Engineer: The target is a glutaredoxin family protein from an Actinomycetes bacterium, possibly just one domain: MRVVSLYVGRDCHLCDIARSALGRLAEQERFVIDEIDITAVPALEAVYREWIPVVEVDRERISVYRVEEEPLLAHLRKAPLGDVTMSADPRSL

The starting nanobody, numbered sequentially: QVQLQESGGGLVQPGGSLRLSCAASGDNFRRYIMGWYRQAPGHQRELVAVKLSISFSYYTESVKGRFTISRDNARKMVYLQMNSLKPEDTAVYYCNALNIGSGGPVTEDSQYWGQGTQVTVSS

This is the structural model for those sequences.
């Protein structure tokens, strides 16, 4: 199951809009939403405050300020961390 | 759960360089957001650098251009290369791991800390 991370803060209208948009997409596509409150720790606040809401998949930033459906779905439809081959050869991984 | 052990601190002259290392043990190292904090005497612990992804790192303003954070997921290591060191960089440096994606809320209890390594910049 793919995980989409949504970084949000407090008193953030754009975050409310993004949460709703991502929730609707999750009804249509197979992923779970991991909502992260950036005020929980200093590292999150420092990194994300100027950009919230931030959407990430596999630690890659997909969009800021809003959910961008096409880039998100395109990313989710790729194999994680690149292509997965049917070969059993460890060297082709 | 992750356990963290820092090394590489020491005494260095202004303008010198040090490389800090943080060894992580435990599962799911790739899940953690890794960072470095420091605490000087009489000051609060402050964030220094965070490694979010292969291509994205954060640095506090006072260290930009001088410090570089990197991570090696295969070896479960995080590094802080510190160049052009200044007396103001004197502090205990702590490795930090933040657990994201456990499904529950992220809180202060989602963080794991090393014991710290002393860096002293003095002539």
């Amino acid at each position: 199951m793919r995980v989409v991370s949504l970084y949000v803060g407090r008193d953030c209208h754009l975050c409310d809009i993004a949460r709703s948009a991502l929730g609707r997409l999750a009804e249509q596509e197979r992923f779970v939403i991991d909502e992260i409150d950036i005020t929980a720790v200093p590292a999150l606040e420092a990194v994300y405050r100027e950009w919230i809401p931030v959407v990430e998949v596999d630690r890659e930033r997909i969009s800021v300020y809003r959910v961008e459906e096409e880039p998100l779905l395109a990313h989710l439809r790729k194999a994680p961390l690149g292509d997965v081959t049917m070969s059993a050869d460890p060297r082709s991984l | 759960q992750v356990q963290l052990q820092e090394s590489g601190g020491g005494l260095v002259q202004p303008g010198g360089s040090l490389r800090l290392s943080c060894a992580a043990s435990g599962d799911n190292f790739r899940r953690y957001i890794m960072g470095w904090y420091r605490q000087a005497p009489g000051h609060q612990r402050e964030l220094v650098a965070v490694k979010l992804s292969i291509s994205f790192s954060y640095y506090t303003e006072s260290v930009k251009g001088r410090f570089t954070i990197s991570r090696d997921n295969a070896r479960k290591m995080v590094y802080l290369q510190m160049n052009s060191l200044k007396p103001e960089d004197t502090a205990v440096y702590y490795c930090n791991a933040l657990n994201i994606g456990s499904g529950g809320p992220v809180t202060e209890d989602s963080q794991y800390w090393g014991q710290g390594t002393q860096v002293t910049v003095s002539s």

Analyst: All structures and binding effects here are model predictions, not experimental findings.

Engineer: Would swapping the binder's tyrosine 58 to aspartate be preferred over the starting design?

Analyst: No, the start is predicted to bind far better. Tyr58, in CDR2, rests on the target's helical Ala46 and Val47, while the aspartate design has no reliable pose. A short, charged side chain probably suits that nonpolar patch poorly.

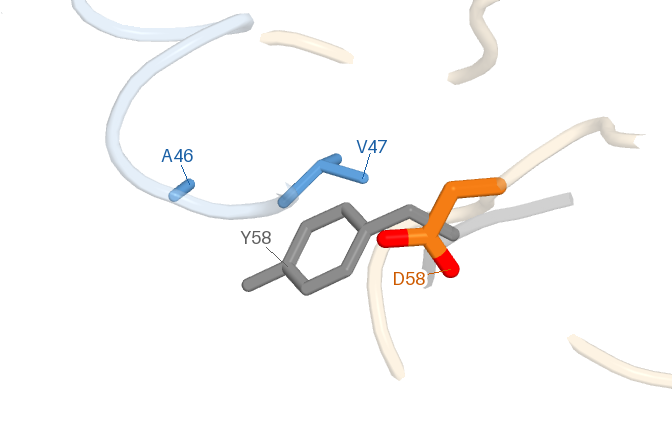
Tyrosine 58 to aspartate beside target Ala46 and Val47, with the old side chain gray, the new one orange and target residues blue. In every panel, a dashed line is a polar contact in that particular model; the text follows the consensus of the predictions, so the two can differ.

Engineer: Would valine 50 to leucine with tyrosine 58 to leucine bind less well than the start?

Analyst: Yes, far less well in the prediction. Val50, also in CDR2, sits against target Ala43 and Val47, next to Tyr58's patch. With both leucines, no dependable pose emerges. Shape seems to matter beyond hydrophobicity, though either swap could be responsible.

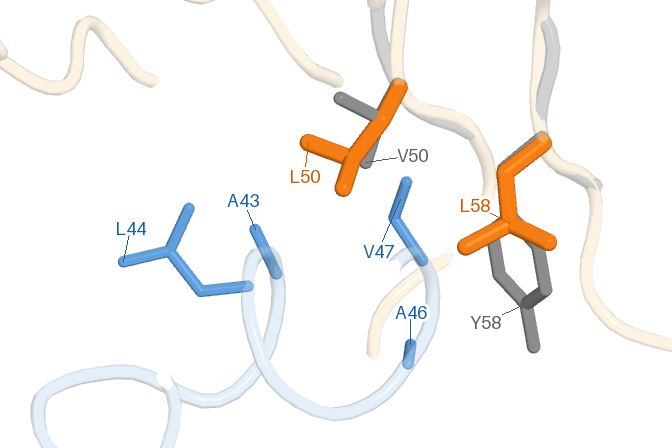
Valine 50 to leucine and tyrosine 58 to leucine, overlaid on the earlier pose, with target Ala43, Leu44, Ala46 and Val47.

Engineer: Is the effect of leucine 52 to proline, in CDR2, positive, negative or null?

Analyst: Positive for predicted affinity, so this becomes the current lead. Leu52 lies against target Val47 and Tyr48, whereas Pro52 keeps only Val47 in a shifted pose. The contacts don't explain the gain, but proline may favor a useful loop shape.

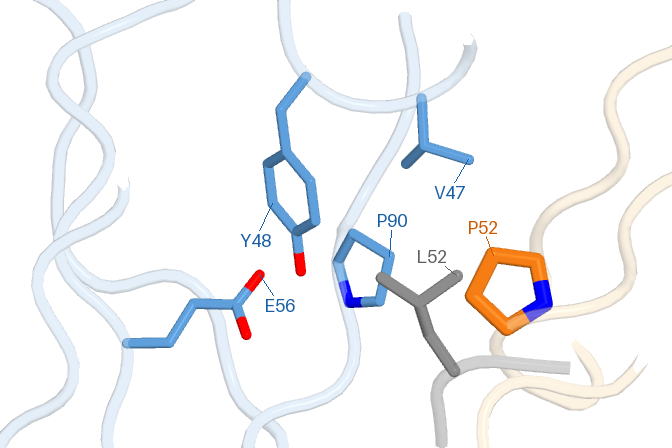
Leucine 52 to proline, with target Val47, Tyr48, Glu56 and Pro90.

Engineer: Would arginine 31 to tyrosine with phenylalanine 56 to proline be preferred over the current lead?

Analyst: No, the lead is predicted to bind better. Position 31, in CDR1, trades target Thr85 for Arg59, and the shifted pose brings binder Ile54 against target Arg59 and Glu60. Neither Phe56 nor Pro56 makes steady contact, so any cost there may involve CDR2's backbone.

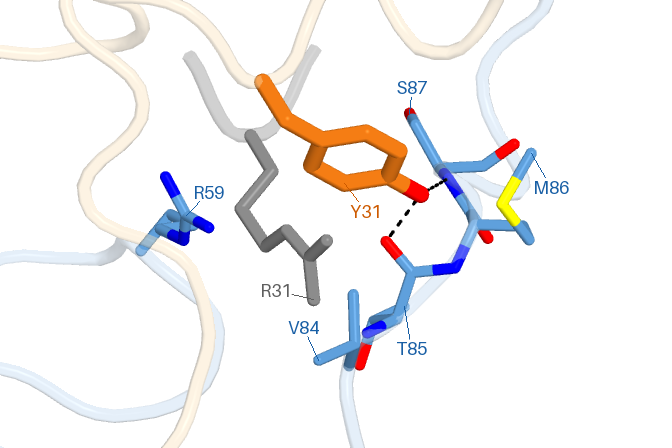
Arginine 31 to tyrosine, with target Arg59, Thr85 and Met86.

Engineer: Would arginine 31 to tyrosine alone bind less well?

Analyst: No, about as well in the model, so the lead stays. The pose shifts, and Tyr31 meets target Met86 instead of Thr85. That points to Pro56, alone or in combination, as the previous design's problem.

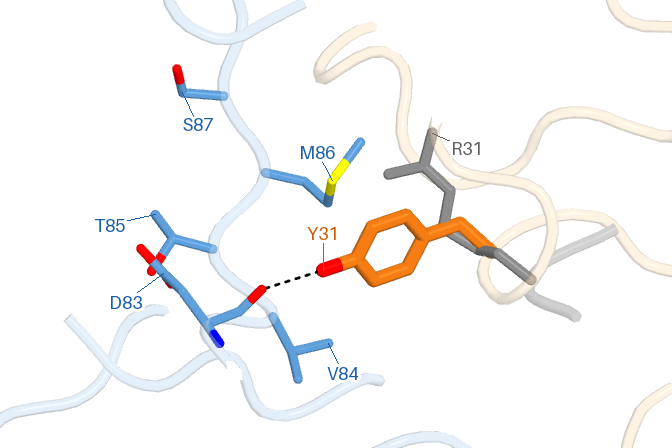
Arginine 31 to tyrosine, with target Asp83, Thr85 and Met86.

Engineer: What effect does arginine 31 to histidine have?

Analyst: The predicted effect is null. His31 gives up target Thr85 and only grazes Arg59, suggesting that the Thr85 contact contributes little.

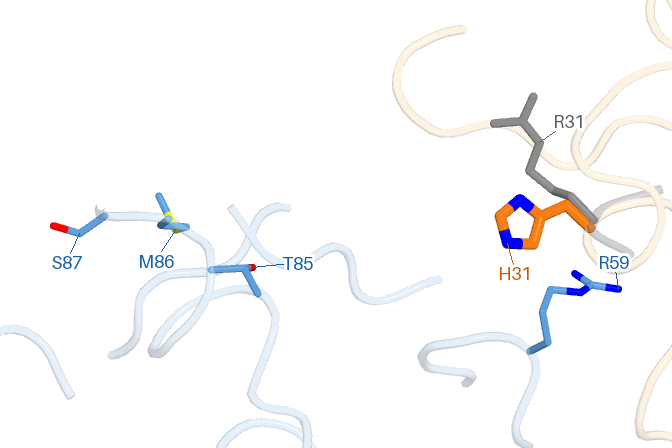
Arginine 31 to histidine, with target Arg59, Thr85 and Met86.

Engineer: Would isoleucine 54 to glycine with serine 102 to arginine be preferred?

Analyst: No, neither design is predicted to bind better. Position 54 in CDR2 makes no steady contact either way, and 102 in CDR3 goes from none to brushing target Asp34. In the shifted pose, binder Arg31 reaches target Arg59, Ile100 reaches Tyr7, and Gly103's backbone hydrogen-bonds to Asp34, all without net benefit.

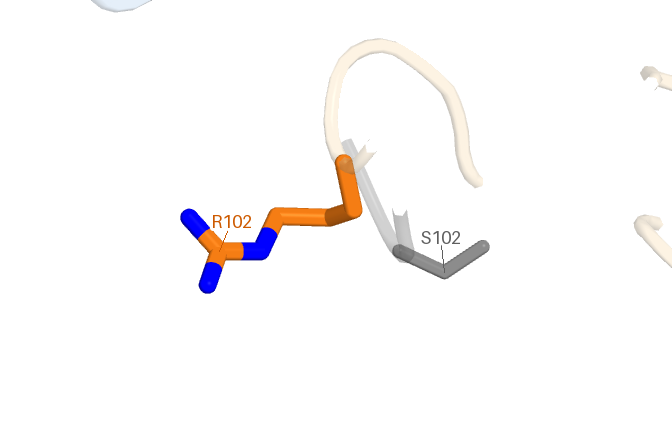
Isoleucine 54 to glycine is not shown; this view is of serine 102 to arginine, with no target residue close enough to draw.

Engineer: Would arginine 31 to isoleucine with phenylalanine 56 to tyrosine bind less well?

Analyst: No, predicted binding is about the same. Ile31 replaces the target Thr85 contact with a backbone hydrogen bond to Arg59, which needs no particular side chain. Tyr56 keeps an aromatic ring and skims target Val47, Tyr48, Glu56 and Arg61, perhaps too lightly to matter.

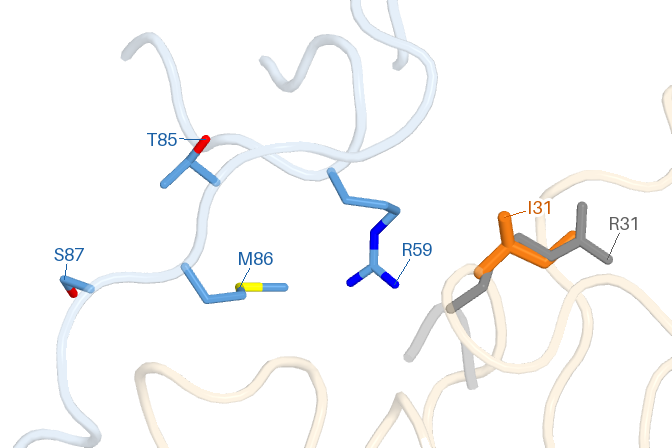
Arginine 31 to isoleucine, with target Arg59, Thr85 and Met86.

Engineer: What is the effect of proline 52 to tyrosine with glycine 101 to threonine?

Analyst: Strongly negative in the prediction. Where Pro52 touches only target Val47, Tyr52 hydrogen-bonds to Tyr7, Tyr48, Glu56 and, through backbone, Arg59. Thr101, in CDR3, still grazes target Asp34 but leaves Thr85. However, the pose shifts, binder Val106 loses target Ile36, and binder Arg71 approaches the like-charged target Arg59. Those costs may outweigh the new bonds, though neither swap is isolated.

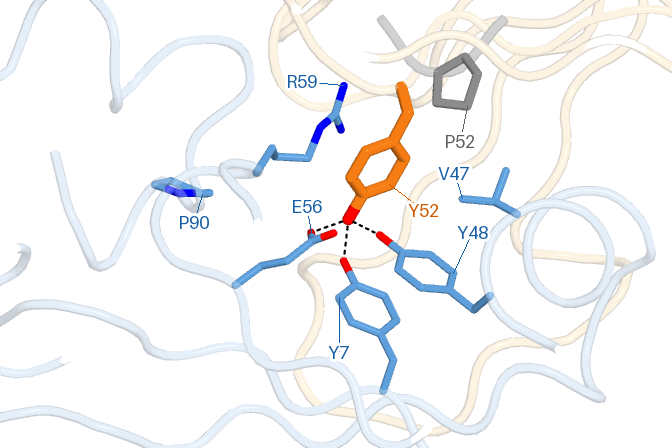
Proline 52 to tyrosine, with target Tyr7, Val47, Tyr48, Glu56 and Arg59.

Engineer: Would arginine 30 to glycine with isoleucine 100 to valine be preferred?

Analyst: No, the model favors neither, so the lead stays. Position 30, in CDR1, grazes target Arg59 either way. Ile100, in CDR3, presses on target Leu44, while the shorter valine only brushes Tyr7, Ile36, Leu44 and Arg59. A smaller branched hydrophobe seems tolerable here.

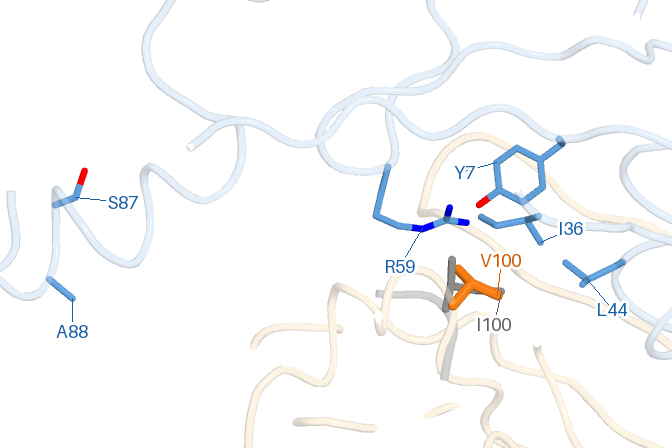
Isoleucine 100 to valine, with target Tyr7, Ile36, Leu44 and Arg59.

Engineer: Would isoleucine 33 to leucine with serine 53 to glycine bind less well?

Analyst: No, it is expected to bind about as well. Both isomers at 33, in CDR1, lightly touch target Leu44 and Tyr48. Ser53 has no steady partner, while Gly53 skims target Arg59 and Glu60. The pose shifts and binder Ile54 and Ser55 hydrogen-bond to Glu60, but exposed bonds may gain little over those with water.

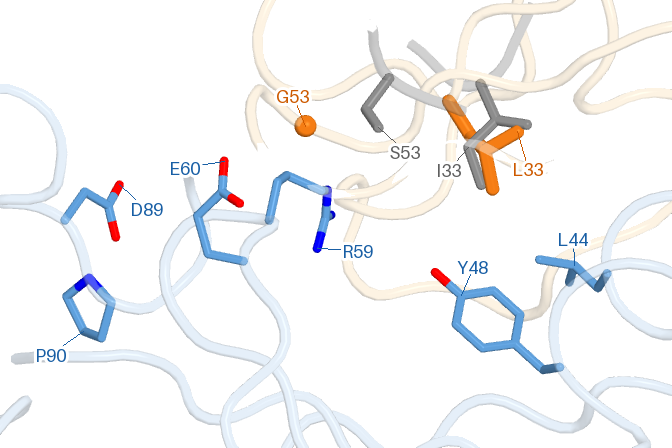
Isoleucine 33 to leucine and serine 53 to glycine, with target Leu44, Tyr48, Arg59 and Glu60.

Engineer: Is threonine 107 to valine, in CDR3, positive, negative or null?

Analyst: Negative for predicted binding. Thr107 just touches target Ala40 and Val41, and Val107 makes no steady contact. As the pose shifts, binder Val106 loses target Ile36 and Gln111 loses Val41. Valine is nearly the same shape, so threonine's hydroxyl may help arrange the loop.

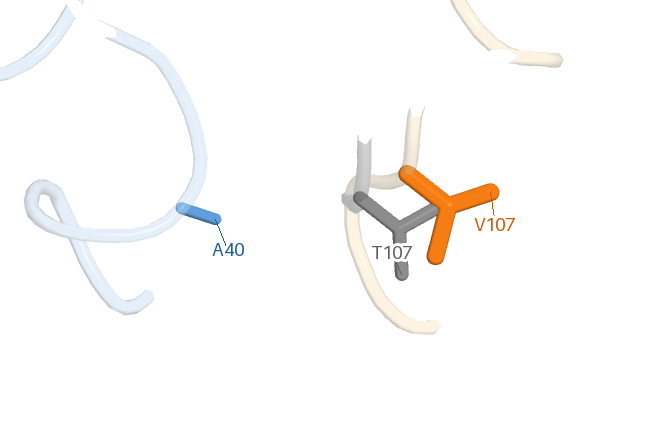
Threonine 107 to valine, with target Ala40.

Engineer: Would phenylalanine 56 to serine with threonine 107 to leucine be preferred?

Analyst: No, the lead has the better predicted binding. Neither new residue holds a steady contact. The pose shifts, and although binder Ile100 gains target Tyr7, Val106 again loses Ile36. That fits a role for Thr107, but Ser56 may share the cost.

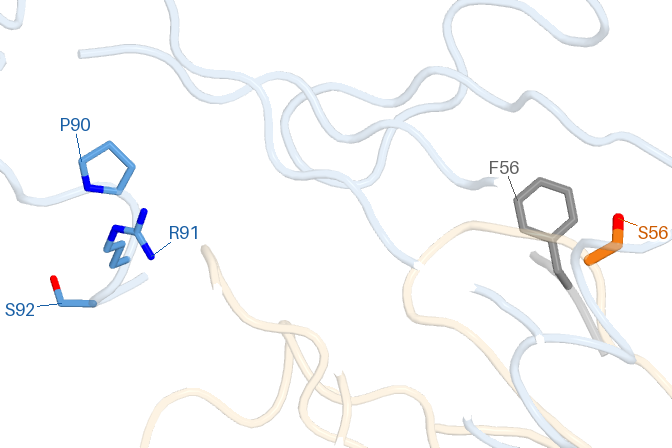
Phenylalanine 56 to serine, with target Pro90, Arg91 and Ser92.

Engineer: Would arginine 30 to lysine bind less well?

Analyst: No, computed binding is similar. Lys30 keeps the charge and, in a shifted pose, exchanges a glancing contact with target Arg59 for a hydrogen bond to Leu81's backbone. A bond to that loop apparently adds little.

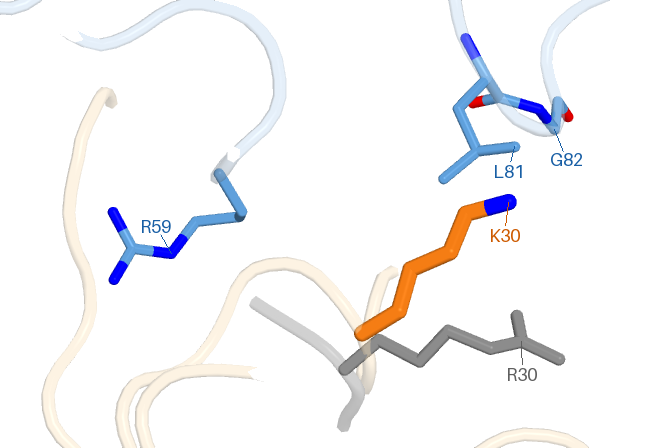
Arginine 30 to lysine, with target Arg59, Leu81 and Gly82.

Engineer: What is the effect of serine 53 to asparagine with serine 57 to leucine, both in CDR2?

Analyst: The predicted effect is positive, making this the current lead. Neither serine has a steady partner. Asn53, whose amide can both donate and accept hydrogen bonds, bonds to target Glu56 and Arg59's backbone and lies against Arg59. Leu57 brushes target Val47. The pose shifts, bringing binder Pro52 and Phe56 onto target Tyr48, and Ser55 onto Arg61. CDR2 seems better seated overall, but neither swap can take sole credit.

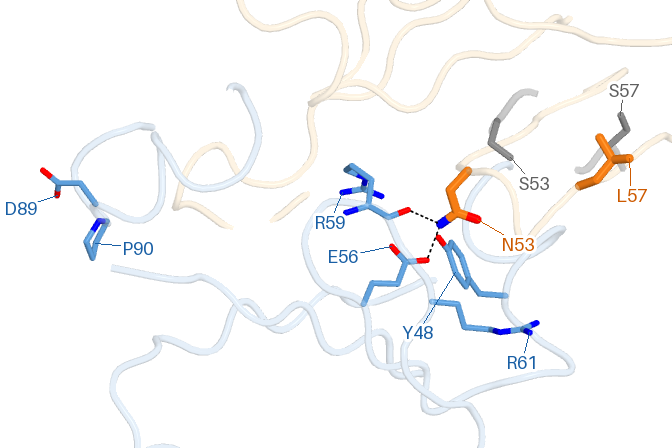
Serine 53 to asparagine and serine 57 to leucine, with target Tyr48, Glu56, Arg59 and Arg61.

Engineer: Would phenylalanine 56 to methionine with valine 106 to tryptophan be preferred over this lead?

Analyst: No, the lead is predicted to bind far better. Phe56 now nestles among target Val47, Tyr48, Trp51, Val54 and Arg61, and methionine keeps all but Val47. Trp106 loses valine's hold on target Ile36. Binder Leu47 and Val50 also leave target Ala43, and Asn53 loses its bond to Arg59. Tryptophan may be too bulky, though losing the ring at 56 could also matter.

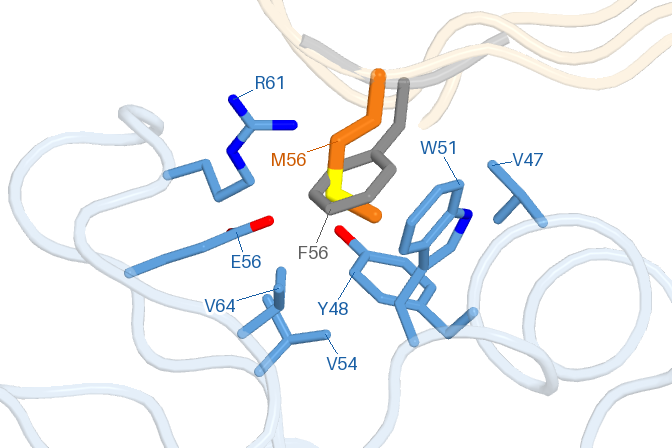
Phenylalanine 56 to methionine, with target Val47, Tyr48, Trp51, Val54 and Arg61.

Engineer: Would valine 50 to proline bind less well?

Analyst: Yes, the model has it binding far less well. Pro50 still touches target Ala43 and Val47, but the pose shifts. Binder Leu47 gains target Pro42 and Val106 gains Leu44, while Pro52 loses Tyr48 and Asn53 loses both hydrogen bonds. Proline lacks a backbone NH and may distort the strand entering CDR2.

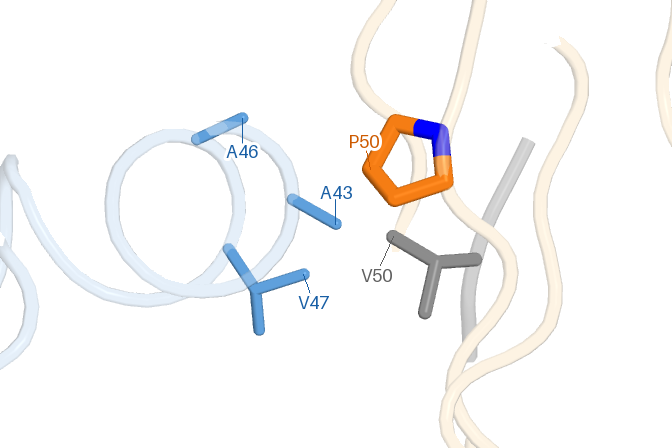
Valine 50 to proline, with target Ala43, Ala46 and Val47.

Engineer: Which design is best overall?

Analyst: The one carrying leucine 52 to proline, serine 53 to asparagine and serine 57 to leucine. It is predicted to bind far better than the start, with moderate confidence in its interface: QVQLQESGGGLVQPGGSLRLSCAASGDNFRRYIMGWYRQAPGHQRELVAVKPNISFLYYTESVKGRFTISRDNARKMVYLQMNSLKPEDTAVYYCNALNIGSGGPVTEDSQYWGQGTQVTVSS

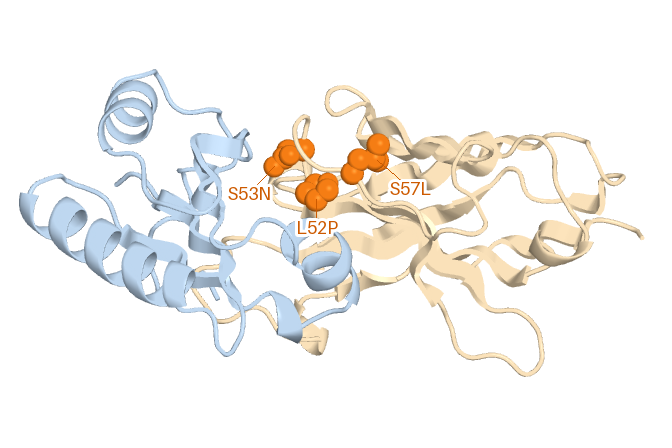
The final complex, with the target pale blue, the binder pale orange and side chains that differ from the start as orange spheres.

Engineer: What does this target want from a binder?

Analyst: The predictions favor closely fitted, mostly nonpolar cover for its helical Ala43, Ala46, Val47 and Tyr48, supplied by binder Leu47, Val50, Pro52 and Tyr58. They favor an aromatic at 56 beside target Trp51, and Asn53, paired with Leu57, bonding to target Glu56 and Arg59. In CDR3, Leu98, Ile100, Val106 and Gln111 cover target Ile36, Val41 and Leu44, apparently helped by Thr107. Binder positions 30 and 31 look permissive.

The predictions argue against aspartate at 58, proline at 50 and hydrophobic replacements at 107. On evidence from paired swaps, they also disfavor leucines at 50 and 58, proline at 56 and bulky residues at 52 or 106. Extra hydrogen bonds seem worth little if the nonpolar fit is disturbed.